Scientist: The surface our nanobody covers takes in one helix, nearby loops and parts of the strands of a rhodanese domain-containing protein from an Acidobacteriota bacterium.

The target is: MPEIRQLSASEAAALIESDPTIERVDVRTEQEREIAAIAGFRLLDRKYHDQLRLLDRDTPIVFQCHHGIRSQHAAEYFRQQGFTTLYNLHGGIDAWSLVVDPSVPRY

The starting nanobody is: QVQLVESGGGLVQAGGSLRLSCTASGRTSGIYGMAWFRQAPGKEREFLATVRLSSGRTYYMDSVKGRFTISRDKGKNTVYLQMDSLKPEDTAVYYCTAFDRDNPLGPYWGQGTQVTVSS

This is the structural model for those sequences.
Amino acid sequence: MPEIRQLSASEAAALIESDPTIERVDVRTEQEREIAAIAGFRLLDRKYHDQLRLLDRDTPIVFQCHHGIRSQHAAEYFRQQGFTTLYNLHGGIDAWSLVVDPSVPRY
Amino acid sequence: QVQLVESGGGLVQAGGSLRLSCTASGRTSGIYGMAWFRQAPGKEREFLATVRLSSGRTYYMDSVKGRFTISRDKGKNTVYLQMDSLKPEDTAVYYCTAFDRDNPLGPYWGQGTQVTVSS
Repeated sequence: MPEIRQLSASEAAALIESDPTIERVDVRTEQEREIAAIAGFRLLDRKYHDQLRLLDRDTPIVFQCHHGIRSQHAAEYFRQQGFTTLYNLHGGIDAWSLVVDPSVPRY
Repeated sequence: QVQLVESGGGLVQAGGSLRLSCTASGRTSGIYGMAWFRQAPGKEREFLATVRLSSGRTYYMDSVKGRFTISRDKGKNTVYLQMDSLKPEDTAVYYCTAFDRDNPLGPYWGQGTQVTVSS
């Protein structure tokens, strides 16, 4: 079984900068996005979920939530669907705000 | 660890063609995609194209779409960039990269190969 790779906030930033085609998935709620969001991450709604399921199984995907727990579960779901290149943002947007971009609010 | 070796660069007249190649060696089992970047003097590094090694799916920046073609050699961790209708503004160092699902510190980079397009 392919591993789900844990990325620190700085590792996620570097990966995203180096691969502009990586899928960046926000698994929080709409209400949470109103408070804070990482640029380039898209909320996982039904439409985006359906689009993601059509992608090649080797597509790299980074999952992000508030602290990294919900996004881990989302990554496990996509692993069951056959995706092989899956990343979880460890510490979520909270770690991102602390380490990568302080202009992103914490909550 | 993965090593990348680019080849095929050189001097070419405007309107000409070059074919770059890049082979990944070492611990390559986690590599899911390979890509080409370039950097002209005084400019930031520019992503050009990528190919997924398993599926063969490709993605191109608009600036090179239709002139450049990325392809891979099935099973050999080798990627090519066919560059047609070259312009002086294509003059740059061209870098191969390999994306490894097991390396969270980012992709592996080659040393680069110079492409010079004379007018």

Colleague: Numbering runs sequentially along each chain, without an antibody scheme. Nothing here is measured: every structure and outcome is a computed prediction.

Scientist: The first candidate is R101S. In the binder's CDR3, Arg101 hydrogen-bonds to target Thr85 and rests against it. Upgrade or downgrade?

Colleague: A large predicted downgrade, so the starting sequence remains the working design. The model finds no reliable placement for the variant. Serine is probably too short to replace arginine's reach to Thr85.

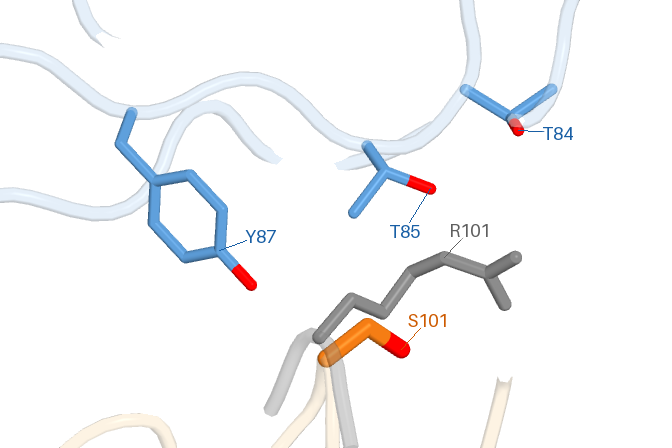
R101S is shown near target Thr84, Thr85 and Tyr87, with the old side chain gray, the new one orange and target residues blue. Throughout, dashed lines are the polar contacts of just the one model drawn; a bond that most other predictions lack is treated as absent in the text.

Scientist: Next come T50V and P107L together. Thr50 in CDR2 touches target Thr21, and Pro107 in CDR3 touches target Ser18. Does the pair gain binding?

Colleague: No, it loses predicted binding and is dropped. Its docking is uncertain. Valine removes a hydroxyl and leucine replaces a rigid ring with a longer side chain, but I can't separate their effects.

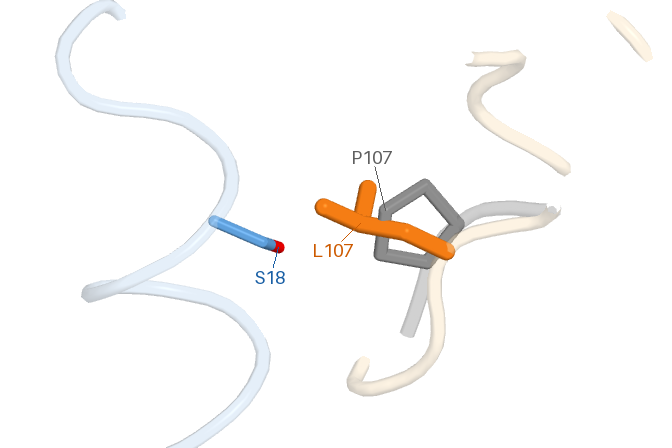
P107L is shown by target Ser18, with the variant laid onto the earlier pose.

Scientist: What about F99Y with D102I, both in CDR3? Phe99 lies against target Ser18 and Asp19, while Asp102 forms a salt bridge with target Arg5. Is binding better or not?

Colleague: Better, in the prediction, and both mutations enter the working design. Tyr99 keeps those contacts and adds a hydrogen bond to Ser18's backbone. Ile102 trades the salt bridge for a bond from its own backbone to Arg5. The charge pair seems dispensable, though neither mutation can take sole credit.

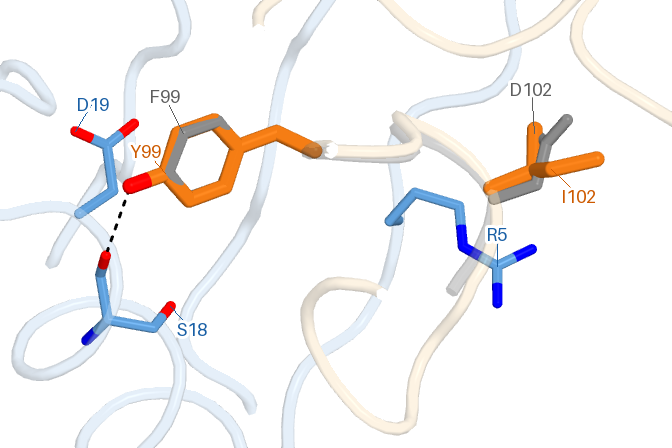
F99Y and D102I are shown with target Arg5, Ser18 and Asp19.

Scientist: Tyr32 in CDR1 sits against target Pro60 and Thr85. How does Y32W compare with the working design?

Colleague: It is predicted to bind far worse, so Tyr32 stays. No convincing complex emerges. Tryptophan's larger ring system may crowd this spot.

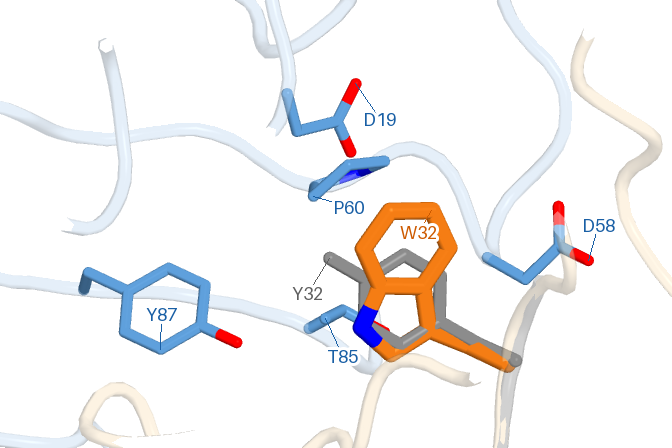
Y32W is shown among target Asp19, Asp58, Pro60, Thr85 and Tyr87.

Scientist: Arg57 in CDR2 only grazes target Asp56. Would I be right that R57Y binds more poorly?

Colleague: No, it is predicted to bind much more strongly, and it becomes the working design. Tyr57 also just grazes Asp56, and binder Arg101 loses its packing against Thr85. The contacts don't explain this gain.

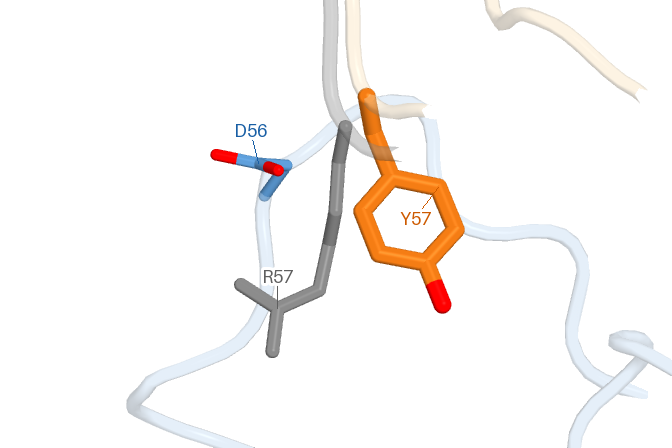
R57Y is shown beside target Asp56.

Scientist: Back to Tyr32, still against target Pro60 and Thr85. Is Y32G an upgrade or a downgrade?

Colleague: A predicted upgrade, and it is carried forward. Gly32 makes no lasting contact, but the binder shifts. Its framework Phe47 now meets target Thr21, and its Thr50 touches and hydrogen-bonds to target Asp19. In exchange, binder Arg52 leaves Asp58, and Tyr99 loses both its bond and its packing with Ser18. Given the tryptophan result, I infer that less bulk here lets the binder settle more favorably.

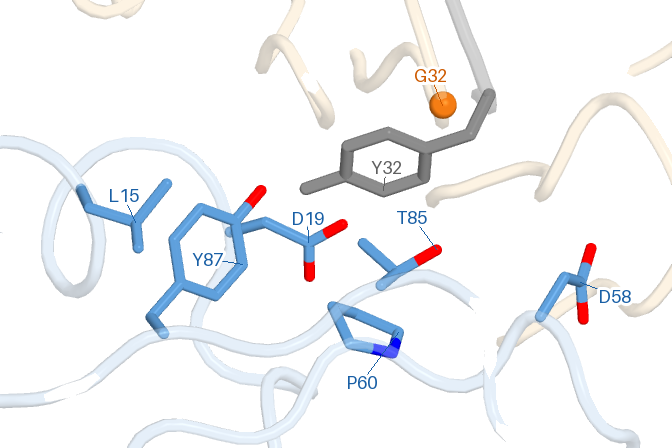
Y32G is shown with target Leu15, Asp19, Asp58, Pro60, Thr85 and Tyr87.

Scientist: Binder Tyr99 now nestles against target Leu15, Asp19 and Pro60. Does Y99L gain binding?

Colleague: No, predicted binding falls sharply, and we keep tyrosine. The variant cannot be placed with confidence. Leucine is hydrophobic, but probably lacks the breadth of a flat ring for spanning the helix and loops.

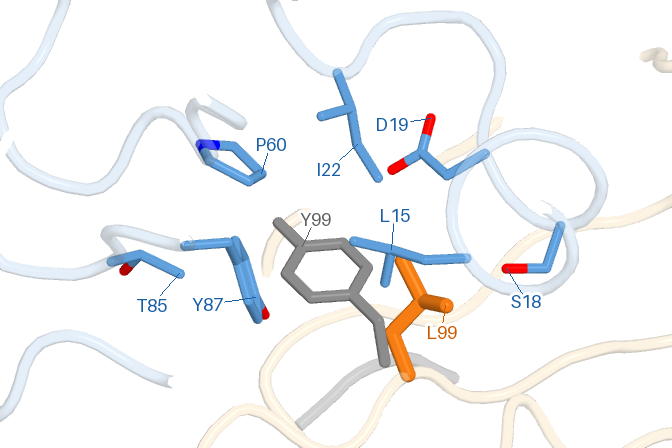
Y99L is shown with target residues including Leu15, Asp19 and Pro60.

Scientist: Binder Pro107 lies along the target helix at Ala14, Leu15 and Ser18. Is binding better after P107A?

Colleague: Not better; it is essentially unchanged in the model, so proline stays. Alanine merely brushes those residues. Binder Phe37 gains contact with target Pro20, and backbone bonding to Arg5 moves from Asp100 and Pro104 to Ile102. Small adjustments apparently make up for the missing ring.

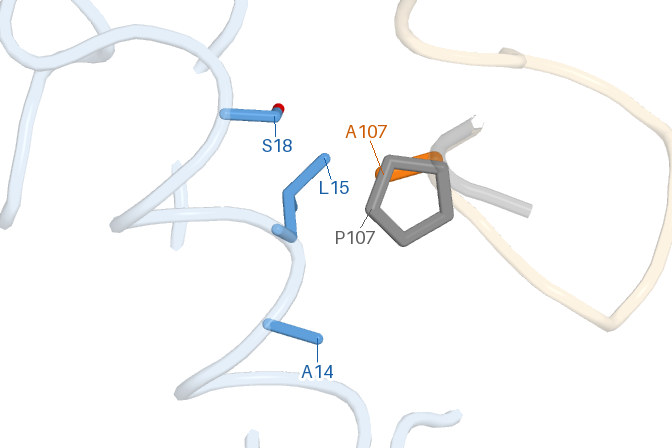
P107A is shown against target Ala14, Leu15 and Ser18.

Scientist: Asp100 in CDR3 hydrogen-bonds through its backbone to target Arg5 and Tyr87. How does D100L compare?

Colleague: It is expected to bind worse and is set aside. Leu100 keeps the Tyr87 bond but loses Arg5, as do the backbones of binder Asn103 and Pro104. Aspartate may help shape the loop so that its backbone faces Arg5.

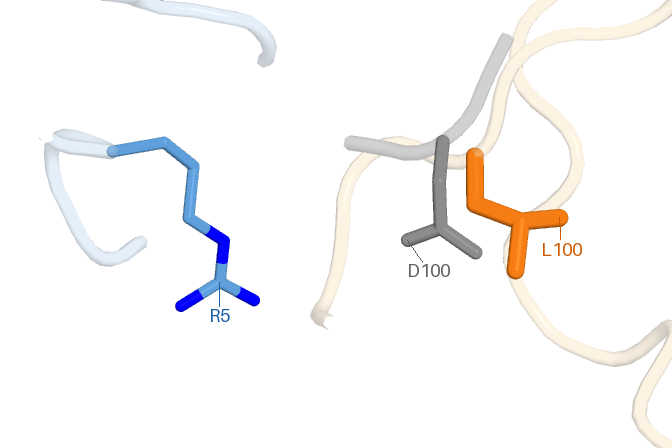
D100L is shown near target Arg5.

Scientist: Now L53H with S54G, in CDR2. Leu53 scarcely reaches target Asp58, while Ser54 touches it and bonds to it through the backbone. Does this candidate bind more poorly?

Colleague: No, predicted binding is comparable, and the working design stands. His53 stays marginal and Gly54 keeps the backbone bond, though its packing goes, as does Tyr99's against Asp19. A backbone bond needs no side chain, which may explain the tolerance.

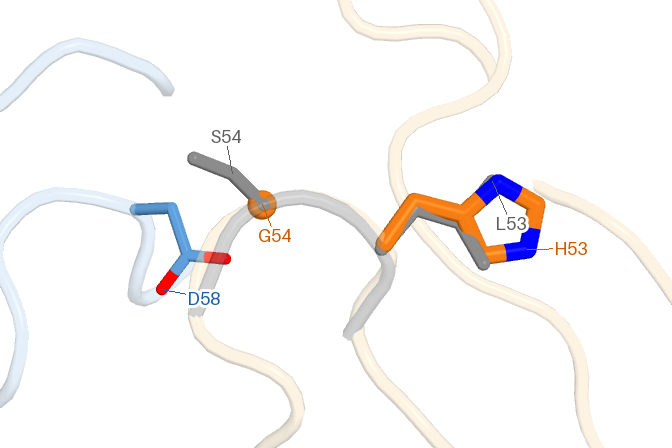
L53H and S54G are shown beside target Asp58.

Scientist: Returning to binder Pro107, on target Ala14, Leu15 and Ser18, is P107R an upgrade or a downgrade?

Colleague: A downgrade by prediction, so it is discarded. Arginine finds no stable partner. Binder Trp109 loses Ser18, although Thr97 picks it up and Tyr99 reaches target Ile22. Since alanine is tolerated, this patch of helix probably suits a compact residue more than a long, charged one.

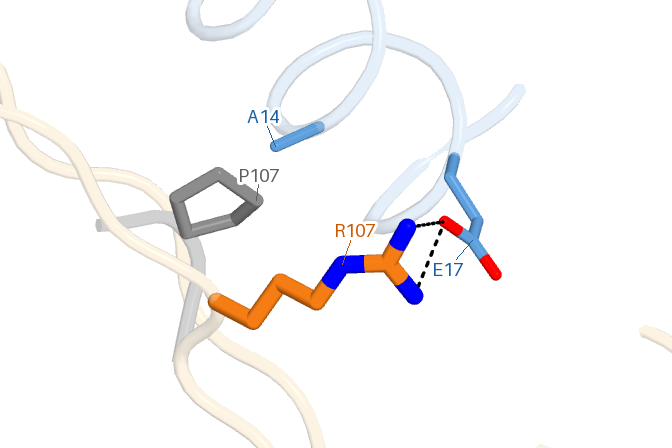
P107R is shown with target Ala14 and Glu17, with the old binder laid onto the new pose.

Scientist: Pro104 in CDR3 makes a backbone hydrogen bond to target Arg5. Is P104I a gain?

Colleague: No, it loses modelled binding, and proline stays. Isoleucine leans on Arg5 but the hydrogen bond is gone. Proline's constrained backbone may keep its carbonyl pointed at the target.

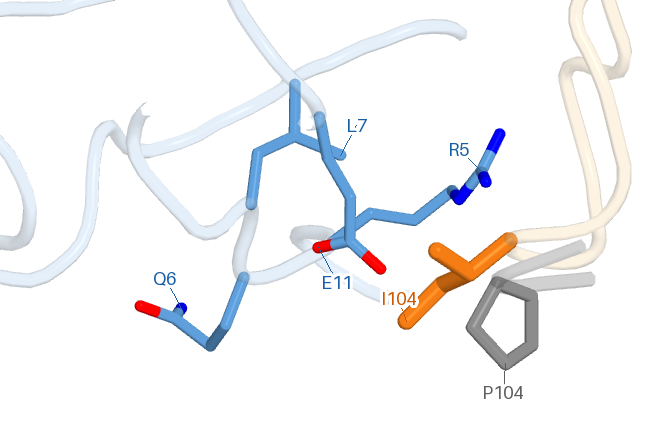
P104I is shown with target Arg5, Gln6, Leu7 and Glu11.

Scientist: Binder Ile102 now has only a glancing contact with target Arg5. Does I102Q improve binding?

Colleague: It leaves predicted binding about level and isn't adopted. Glutamine touches target Glu3 and hydrogen-bonds to its backbone, while binder Asp100 loses its bond to Arg5. The gain and loss may cancel.

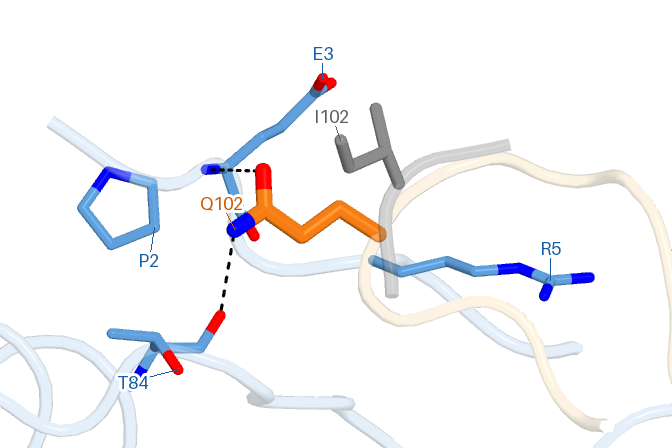
I102Q is shown with target Pro2, Glu3, Arg5 and Thr84.

Scientist: Take S54D with R101Y. Binder Ser54 has its contact and backbone bond with target Asp58, and Arg101 again rests on target Thr85. How does the pair compare?

Colleague: It binds far worse in the prediction and is dropped. The model gives no trustworthy arrangement. Asp54 could repel Asp58, or tyrosine could fit poorly by Thr85; either or both may be responsible.

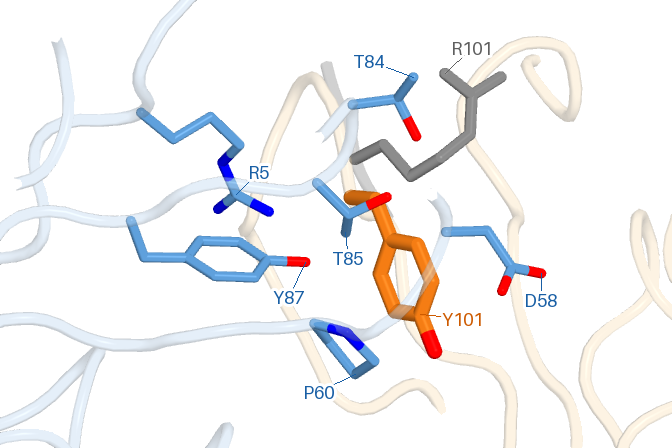
R101Y is shown near target Thr84, Thr85 and Tyr87, with the variant laid onto the earlier pose.

Scientist: Ser55 in CDR2 touches target Asp56 and hydrogen-bonds to Asp58 through both backbone and side chain. Is it true that S55D weakens binding?

Colleague: Yes, the predicted loss is large, so serine stays. The binding position becomes uncertain. Aspartate removes a hydrogen-bond donor and probably brings negative charge too close to the target's acidic loop.

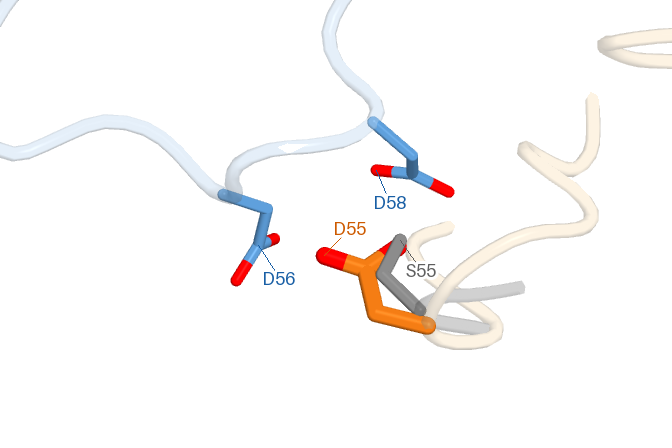
S55D is shown by target Asp56 and Asp58, with the variant laid onto the earlier pose.

Scientist: Leu105 in CDR3 makes only faint contact with target Arg5. Is L105H an upgrade or a downgrade?

Colleague: Neither; it is a predicted sideways move, and leucine remains. Histidine is just as peripheral, so this side chain seems to contribute little.

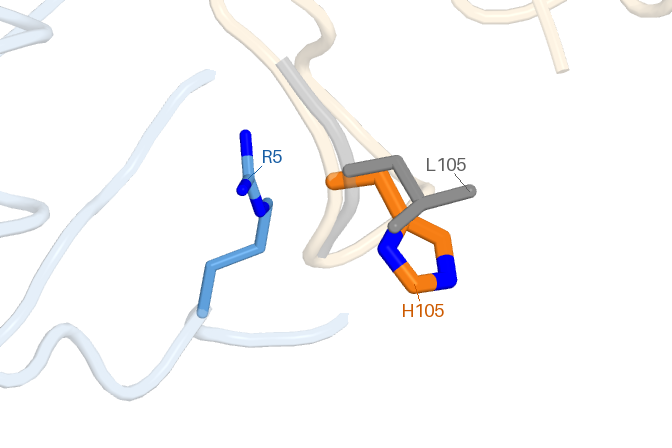
L105H is shown near target Arg5.

Scientist: Consider binder Tyr99 again, against target Leu15, Asp19 and Pro60. Does Y99R gain binding?

Colleague: No, it loses a great deal of predicted binding and is rejected. Arginine still touches Leu15 and Pro60 and even forms a salt bridge with Asp19. But binder Thr50 loses its bond and packing with Asp19, and Thr97 loses its bond to Ser18's backbone. Arginine may compete for Asp19 and, like leucine, it lacks the aromatic ring this site appears to favor.

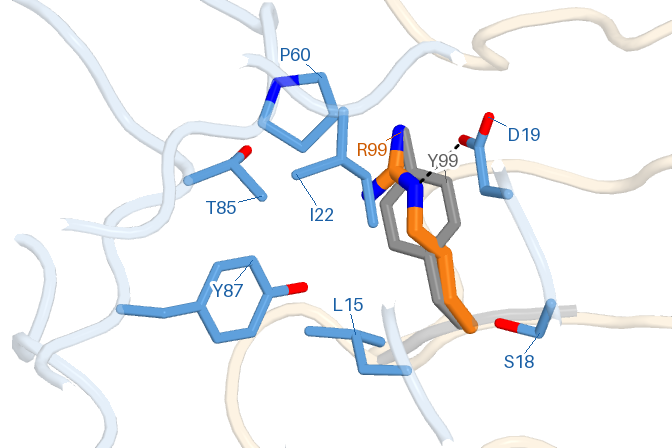
Y99R is shown with target residues including Leu15, Ser18, Asp19 and Pro60.

Scientist: And S55E, where binder Ser55 touches target Asp56 and bonds to Asp58? Is binding better or not?

Colleague: It is predicted to be far worse, and Ser55 is retained. No dependable pose appears. As with aspartate, repulsion and the missing hydroxyl are the likely causes, and extra length offers no rescue.

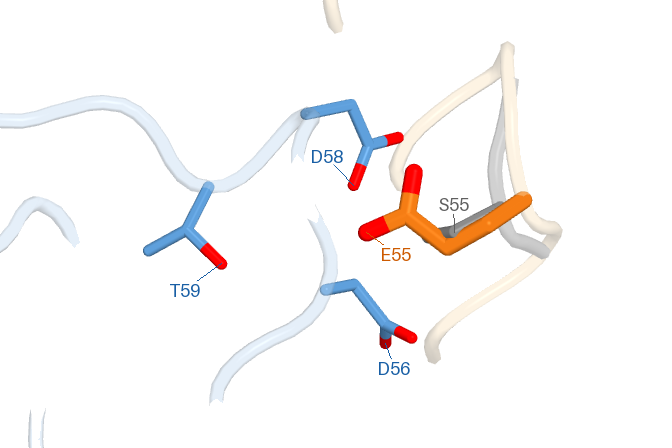
S55E is shown by target Asp56, Asp58 and Thr59, with the variant laid onto the earlier pose.

Scientist: Which design is best overall?

Colleague: The one carrying Y32G, R57Y, F99Y and D102I. It is predicted to bind far better than the start, with a confidently modelled interface.

Its sequence is: QVQLVESGGGLVQAGGSLRLSCTASGRTSGIGGMAWFRQAPGKEREFLATVRLSSGYTYYMDSVKGRFTISRDKGKNTVYLQMDSLKPEDTAVYYCTAYDRINPLGPYWGQGTQVTVSS

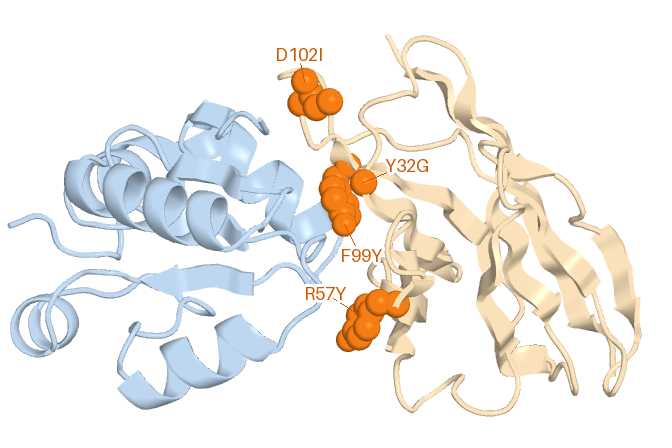
The final complex shows the target in pale blue, the binder in pale orange and the side chains that differ from the start as orange spheres.

Scientist: So what does this target want from a binder?

Colleague: The predictions favor an aromatic ring at binder position 99, spanning target Leu15, Asp19 and Pro60, with Thr50 bonding to Asp19. Binder Phe47, Arg52 and Tyr59 gather around target Thr21, though their importance is untested. The acidic loop at Asp56 and Asp58 suits a small, neutral hydrogen-bond donor like Ser55.

In CDR3, the predictions favor Asp100 and Pro104, whose backbones bond to target Arg5, along with Arg101 beside Thr85 and a compact residue at 107 against the helix. They also prefer glycine at 32 and, for unclear reasons, tyrosine at 57. Positions 102 and 105 look more forgiving.

They argue against bulk at 32, acids at 55, leucine or arginine at 99, serine at 101, arginine at 107, and substitutions that loosen the CDR3 backbone's overall hold on Arg5.